User: Which surface of bacterial leucine dehydrogenase does this 72-residue minibinder cover?

Target: MSIFSHSAYDKHEQVAFYQDAKSGLKAIIAVHNTNLGPSLGGCRMWPYADDGEALNDVLRLSRGMTYKSAMAGLKLGGGKSVIIGDPRKEKTPELLRAMGEFINTLGGRYITAEDSGTSVADMSIIGETTEYVSGLFAGSEYGGDPSPSTAYGVFVGLKAAVEHRWGKTDLTGLKVSIQGVGNVGFRLGKLLKDAGAELFVTDIFQDNIDRAVTELGAIAVTADEIFDLDVDLFAPCAMGAILNDDTISRLKVGAVAGAANNQLAEERHAAALREKGILYAPDYVINAGGIIDVYYQQKGDYDAAEVRAHIEEIGSTMKEVFERADETGETTAHVADRIAEERFGHHSVTGDTENKSGTVAA

Starting binder: RRARVYIRDEDGKVLLSYEILYEFIQDIFRQARSQGDFVEVEFHLLSPNTFQERNVTRSGKTYYQEAVVEED

Here is the predicted structure of the unmutated complex.
């Protein structure tokens, strides 16, 4: 195995492997980048088929956390950890304490949090052997549900998309379809309704639909019908991979702006949206309100006005993405990645790795 | 590699299915928790290529998310 030539390796500062025979722990931590601050990312526990799958996952996800943190304006880099094993069969307090010992060996370069296969209770056990534990991805011990902040961030980014696409700051009469009206999608719907938008909603849970109809005056549609609607904007707030060959061929909207993670089924679908003239708000940029809120909760001395002002920067970040995409002809997804790279990748490393060309001005 | 995701009710009826990239499975399972307001979540590895979460809502209704990995 060659770490530096691995297809998912992208200048990761550190990749650490750890095993503890007594507890049965086998784990990997990747620290992608710390230019903006200590790396942060969740601890997954998953029955990977082999070490290669675990390594690929930790490299890919730690990198993703760097990009998300940079675009959210947080003083954090990207990291990730994986525990190889079935969380129902192999997760013990002894294994979790050993994981905390492993995290502690990195000296604060990596801060862990809950992810798939771990819980807040598990983070408490890991925290017995390291101080480098956060609640960023499950809500914090110090604060409440981040869903309102996520919804507000999406609303701010959605307004930036409307302004860019149609030149409007007034949402009155804007027709918006919302897929998923759970914790985040319902709150987004309320913000849109209060701003004068007309709402068309779907959800797999009927109780969520009934609430949106009753409280927001939304028009219920089926899960399949939502893609065929003649509306202005589609807000996916539920499922990943919802933007695919089938749905893009059916969509009649001018813009997509929603809360769901991993909205593009594949990278090529960003280009497909662009070819149809559909403005795409990159998911990891627009949905960052929750991670911003929890970051301030973890920092201490929580100030709601400061948090709200920071979340509102999602609007100016989206504007920068859209304007540069127009200027360069690249997709908004690619442009978001480039802006993230400018924010984290080049601020502290001058001249050493870029000198090969000799043409780059200092 | 791809996987097909199925969301089923307690009787096994498919409410929704769609295709994703393999690496999104854990994120999809995690994201769906907030949609259903689940109070119980149980992960099961049914086979090397089949992952399932059994989810119970606050009202006591059971749903299943299954991801079936497709071979290339």
């Amino acid at each position: 195995m060659s770490i530096f030539s691995h297809s998912a390796y992208d200048k990761h500062e550190q990749v650490a492997f750890y095993q503890d025979a007594k507890s049965g722990l086998k784990a990997i931590i990747a620290v992608h980048n710390t230019n903006l601050g200590p790396s942060l990312g969740g601890c997954r526990m998953w029955p990977y088929a082999d070490d290669g799958e675990a390594l690929n996952d930790v490299l890919r996800l730690s990198r993703g956390m760097t990009y998300k943190s940079a675009m959210a304006g947080l003083k954090l880099g990207g990291g990730k950890s994986v525990i190889i094993g079935d969380p129902r069969k192999e997760k013990t307090p002894e294994l979790l304490r050993a994981m905390g010992e492993f995290i502690n060996t990195l000296g604060g370069r990596y801060i862990t949090a809950e992810d798939s296969g771990t819980s807040v209770a598990d983070m408490s056990i890991i925290g017995e052997t390291t101080e480098y534990v956060s609640g960023l991805f499950a809500g914090s011990e110090y604060g409440g549900d981040p869903s309102p902040s996520t919804a507000y961030g999406v609303f701010v980014g959605l307004k930036a998309a409307v302004e860019h696409r149609w030149g409007k700051t007034d949402l009155t009469g804007l027709k918006v379809s919302i897929q998923g009206v759970g914790n985040v999608g319902f709150r987004l719907g309320k913000l849109l309704k209060d701003a004068g938008a007309e709402l068309f909603v779907t959800d797999i849970f009927q109780d969520n639909i009934d609430r949106a109809v009753t409280e927001l005056g939304a028009i219920a549609v089926t899960a399949d019908e939502i893609f065929d609607l003649d509306v202005d904007l589609f807000a996916p707030c539920a499922m990943g991979a919802i933007l695919n060959d089938d749905t893009i061929s059916r969509l009649k909207v001018g813009a997509v702006a929603g809360a769901a993670n991993n909205q593009l089924a594949e990278e090529r679908h960003a280009a497909a949206l662009r070819e149809k003239g559909i403005l795409y708000a990159p998911d990891y940029v627009i949905n960052a309100g929750g991670i911003i809120d929890v970051y301030y909760q973890q920092k201490g001395d929580y100030d709601a006005a400061e948090v709200r002002a920071h979340i509102e920067e999602i609007g100016s970040t989206m504007k920068e993405v859209f304007e540069r995409a127009d200027e360069t002809g690249e997709t908004t997804a690619h442009v978001a990645d480039r802006i993230a790279e400018e924010r984290f990748g080049h601020h502290s490393v001058t001249g050493d790795t870029e000198n090969k060309s000799g043409t780059v001005a200092a | 590699r791809r996987a097909r995701v199925y969301i089923r009710d307690e009787d096994g009826k498919v409410l929704l299915s769609y295709e994703i990239l393999y690496e999104f499975i854990q994120d999809i399972f995690r994201q769906a928790r907030s949609q259903g307001d689940f109070v119980e979540v149980e992960f099961h590895l049914l086979s090397p290529n089949t992952f399932q979460e059994r989810n119970v809502t606050r009202s006591g209704k059971t749903y299943y998310q299954e991801a079936v990995v497709e071979e290339d």

Reply: It spans a nonpolar patch at target W46 and P47 and another around I204, F205 and M239, along with charged residues including R44, E53, R60 and E266. The binder's helix supplies much of the contact, supported by its strands. All structures and binding effects here are computed, and none is an experimental measurement.

User: Call the best design so far the parent. What does the mutation H44Y do, on binder strand 3, where histidine grazes target R88?

Reply: Predicted affinity is essentially unchanged, so the parent stays. Tyrosine rests against R88, but the pose shifts and binder D27 loses its salt bridge to target R44. Gains and losses may cancel.

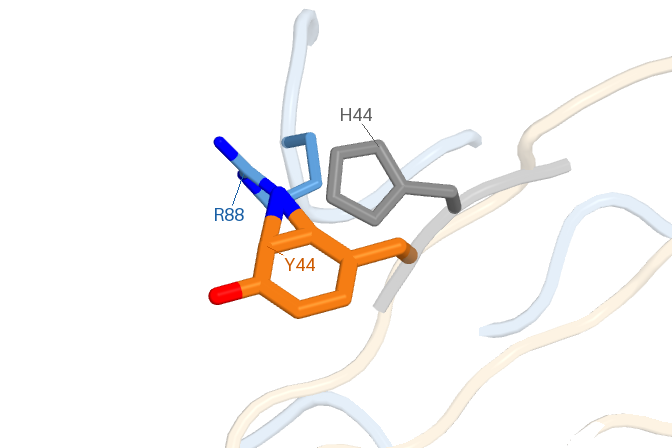
H44Y beside target R88, with the old side chain gray, the new one orange and target residues blue. Only one of the repeated predictions is pictured each time, with dashes for its possible hydrogen bonds; the text follows the consensus of the predictions, so the two can differ.

User: What about R1Y, at a loop arginine that forms a salt bridge with target E53?

Reply: Predicted affinity falls. No reliable pose emerges, so losing the charge pair is only a plausible explanation.

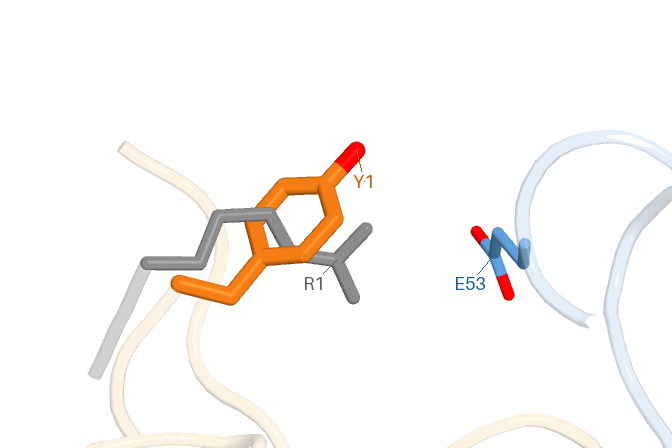
R1Y with target E53.

User: Binder R2, on strand 1, pairs with target E266. How does R2E fare?

Reply: It is computed to be unfavorable. The binder cannot be placed with confidence, but reversing the charge probably turns attraction to E266 into repulsion.

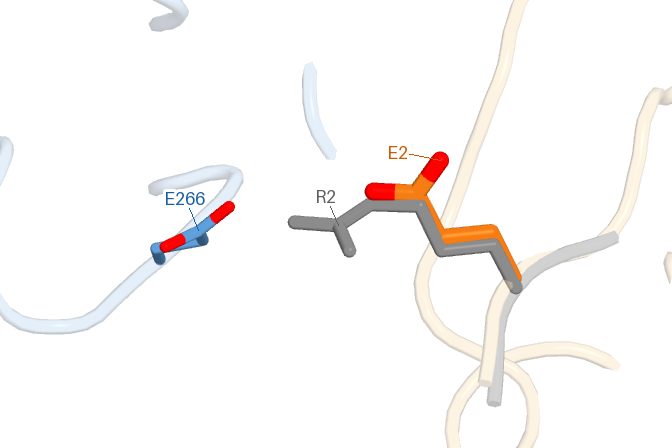
R2E with target E266.

User: And A32F, where the helix alanine makes no consistent contact?

Reply: Predicted affinity rises, and A32F enters the parent. The ring lies against target F205, probably covering nonpolar surface that alanine cannot reach. That seems to outweigh the polar links lost from binder Q26 to target R44 and from binder R30 to target E114.

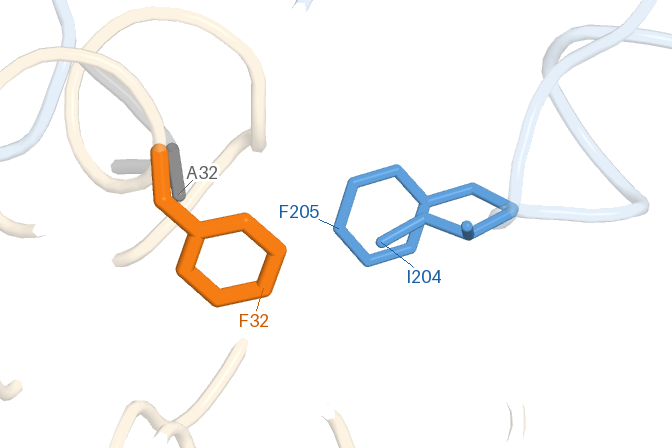
A32F with target I204 and F205.

User: Binder Q26, early in the helix, touches target R44, W46 and S116 and hydrogen-bonds to D57. What does Q26P do?

Reply: Predicted affinity rises sharply, and Q26P is carried forward. Proline stays against R44 and W46, with a backbone hydrogen bond to S116, while binder R30 regains its salt bridge to target E114 and loses the one to D115. Proline's compact ring restricts the backbone, and may hold this part of the helix in a shape that suits the site.

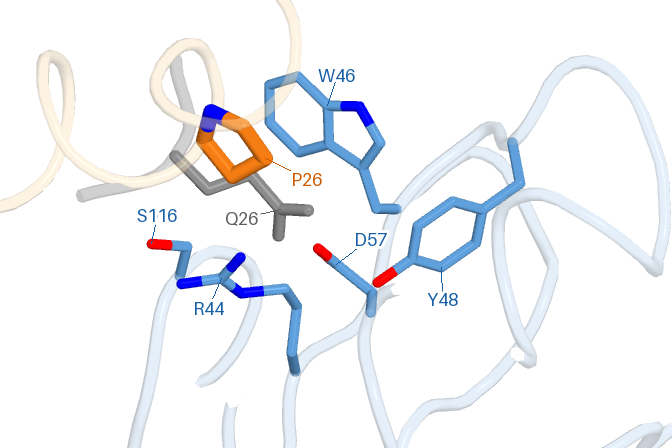
Q26P with target R44, W46, D57 and S116.

User: What of F24Q, at a helix phenylalanine lying against target N262?

Reply: It is predicted to be tolerated, without displacing the parent. Glutamine only brushes target A241, L264 and A265, suggesting that the aromatic ring contributes little.

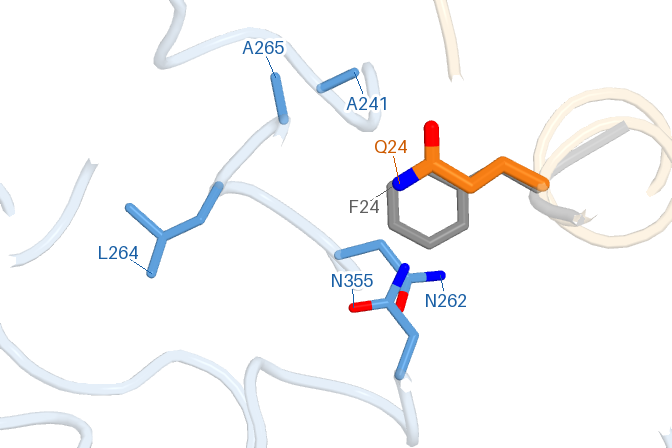
F24Q with target A241, N262, L264 and A265.

User: Binder Q35, late in the helix, touches target F205 and A238, with hydrogen bonds involving backbone atoms to N208 and C237. How does Q35M compare?

Reply: The mutation is predicted to be damaging. Methionine contacts target A238 and M239, but those hydrogen bonds disappear. Its side chain cannot replace the amide as a donor to the C237 backbone, which may explain the cost.

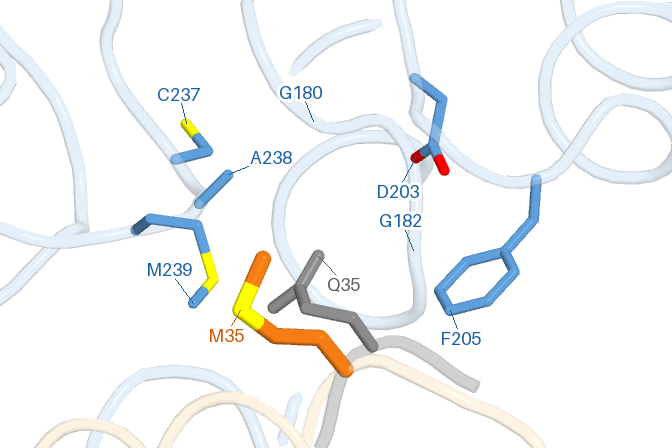
Q35M with target F205, C237, A238 and M239.

User: In the binder, helix residue Y22 touches and hydrogen-bonds to target E53, while Q65 on strand 5 has no lasting contact. What happens with Y22K/Q65I?

Reply: The pair is computed to be favorable, and both join the parent. Lysine forms a salt bridge with E53, while isoleucine stays off the interface. Binder Y18 gains contacts with target G240, A241 and I242, although binder R1 loses E53 and binder L16 loses target I204 and M239. The new charge pair may help, but this trial cannot separate the mutations.

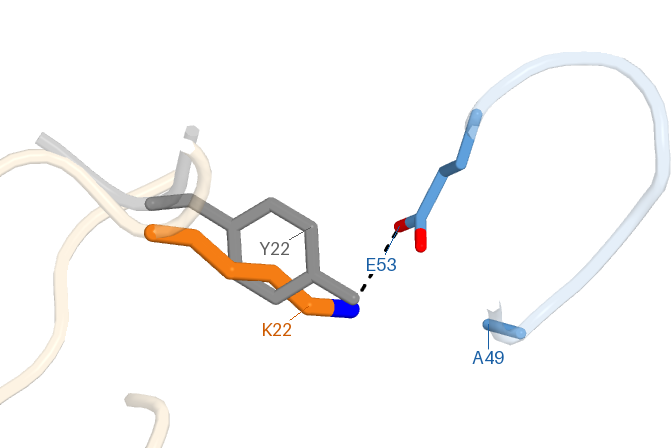
Y22K with target A49 and E53.

User: What about D27E? This helix aspartate pairs with target R44 but sits near the similarly charged D115.

Reply: Predicted affinity holds level, so aspartate stays. Glutamate trades the salt bridge for a hydrogen bond to target N261 and remains near D115, apparently an even exchange.

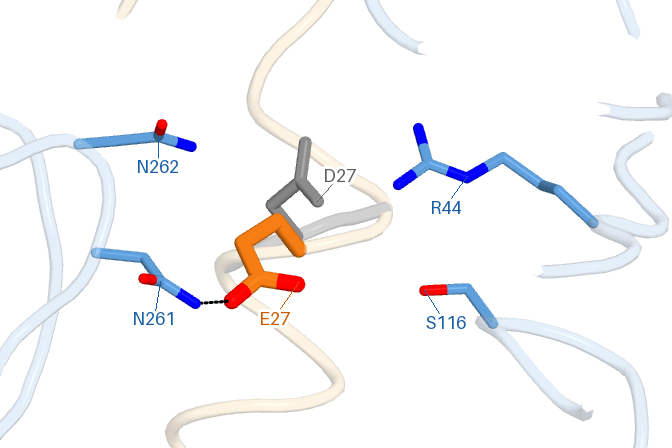
D27E with target R44, N261 and N262.

User: Binder I28, in the helix, meets target G240, and binder F43, on strand 3, lies against target W46, P47, D86 and P87. How does I28H/F43L do?

Reply: Predicted affinity falls. Histidine still meets G240, while leucine loses D86 and adds a backbone hydrogen bond to target R88. Binder Y18 and I20 also lose contacts around target G240 to I242. Either a more polar side chain at 28 or the missing ring at 43 could be responsible.

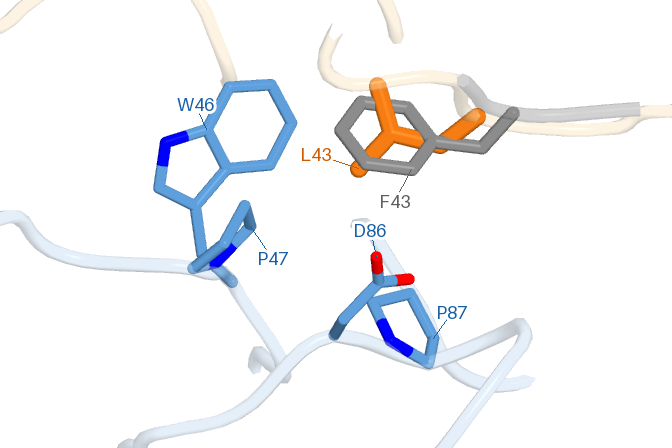
F43L with target W46, P47, D86 and P87.

User: Binder F24 now touches target A241, N262 and A265. What does F24N do?

Reply: It is computed to be neutral and is not kept. Asparagine only skims target R60 and A265. As with glutamine, the ring's contacts appear dispensable.

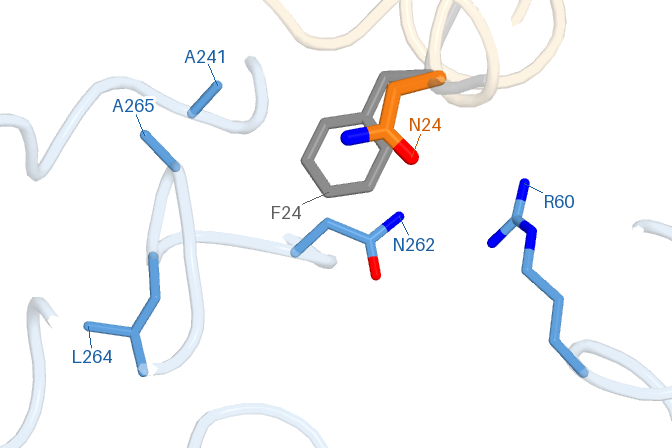
F24N with target R60, A241, N262 and A265.

User: And P26I, where proline sits against target R44 and W46 with a backbone hydrogen bond to S116?

Reply: This is computed to be unfavorable. Isoleucine keeps R44 and W46 and reaches target Y48, but the S116 bond goes, as does the salt bridge from binder E23 to target R60. Since glutamine and isoleucine both trail proline, backbone shape probably matters more here than extra nonpolar bulk.

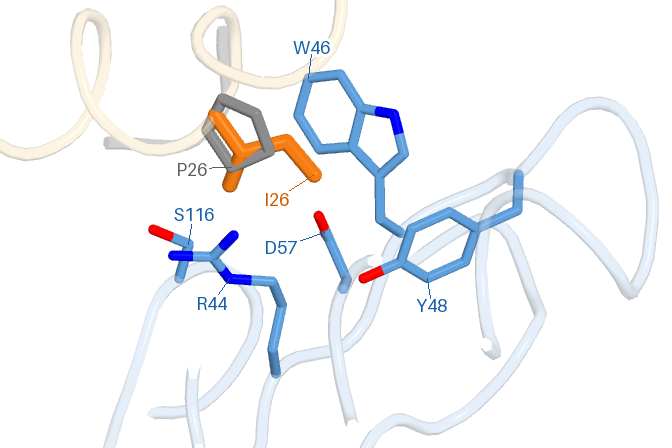
P26I with target R44, W46, Y48 and S116.

User: What about D27T, which removes the charge that pairs with target R44 and lies near D115?

Reply: Predicted affinity barely moves, and the parent stands. Threonine hydrogen-bonds to R44. Relief from D115's repulsion may offset the lost salt bridge.

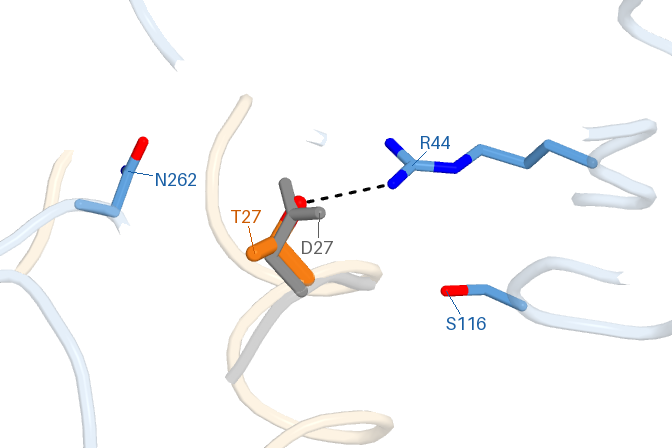
D27T with target R44, S116 and N262.

User: Binder L15, on strand 2, just reaches target I204, and binder H44 now rests on target R88. How does L15F/H44F fare?

Reply: The pair is predicted to be tolerated, and neither is kept. The new rings lie against I204 and R88 respectively. The contacts do not explain why fuller coverage of I204 brings no gain.

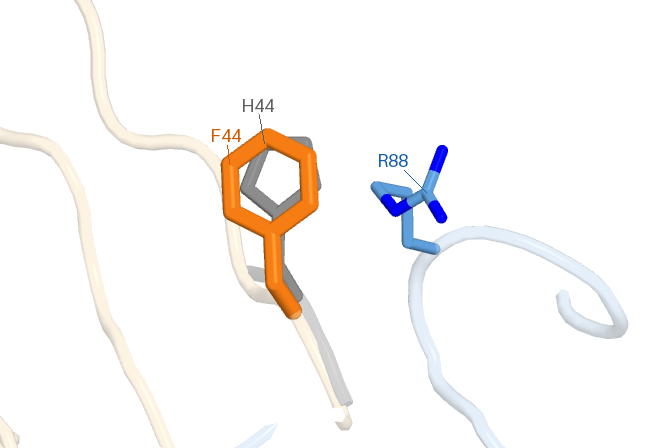
H44F with target R88.

User: What of Q31T? This helix glutamine touches target M239 and hydrogen-bonds to the backbone of G240 and N261.

Reply: Computed affinity is about the same, so glutamine remains. Threonine keeps the M239 contact without the hydrogen bonds. Perhaps those bonds only just repay the cost of stripping water from the amide.

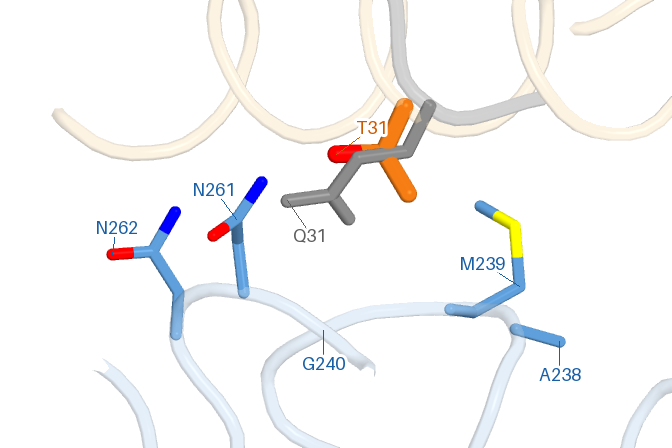
Q31T with target M239, G240 and N261.

User: Binder E23, in the helix, lies against target R60 with a salt bridge and a backbone hydrogen bond, while binder F24 touches target A241, N262 and A265. What does E23Y/F24Q do?

Reply: Predicted affinity stays level, leaving the parent in place. Tyrosine leans on R60, glutamine hydrogen-bonds to the A265 backbone, and binder D27 picks up a salt bridge to R60, possibly compensating for the one lost.

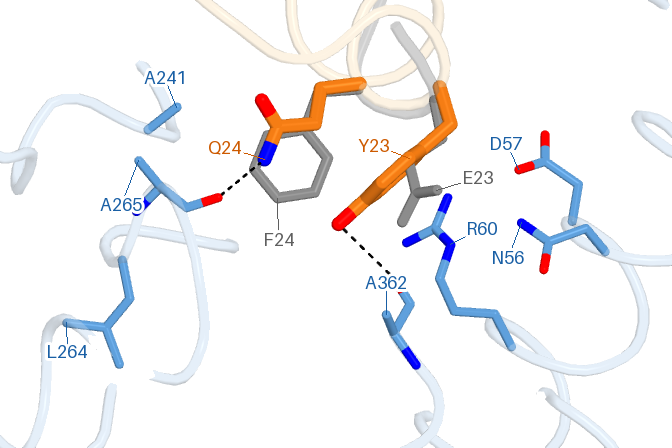
E23Y/F24Q with target R60, A241, L264 and A265.

User: Which design ranks best overall, and what does this target want from a binder?

Reply: The best carries Y22K/Q26P/A32F/Q65I, with a confidently modelled interface and predicted affinity far above the start.

Its sequence: RRARVYIRDEDGKVLLSYEILKEFIPDIFRQFRSQGDFVEVEFHLLSPNTFQERNVTRSGKTYYIEAVVEED

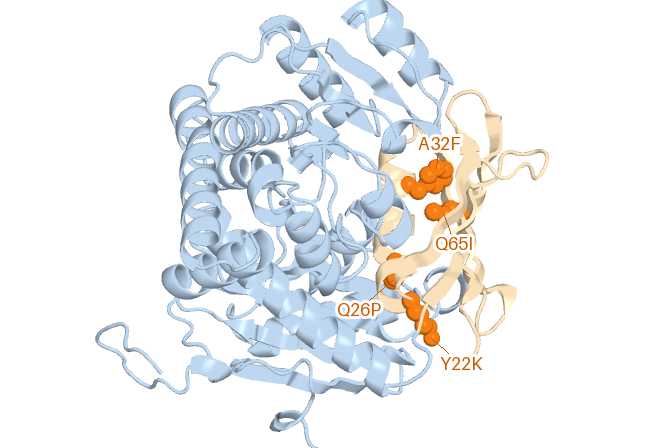
The whole final complex, with the target pale blue, the binder pale orange and side chains that differ from the start as orange spheres.

The predictions favor proline at binder position 26, against target R44 and W46, and phenylalanine at 32, against target I204, F205 and M239. They also favor arginine at 2, opposite target E266, arginine over tyrosine at 1, and glutamine over methionine at 35. Lysine at 22, facing target E53, is supported only together with isoleucine at 65, and keeping binder I28 and F43 is likewise supported only as a pair.

Binder positions 15, 23, 24, 27, 31 and 44 accept the substitutions tried with little predicted effect. The predictions argue against removing the positive charges at the binder's N terminus, replacing the proline with a bulkier residue, or making position 35 nonpolar.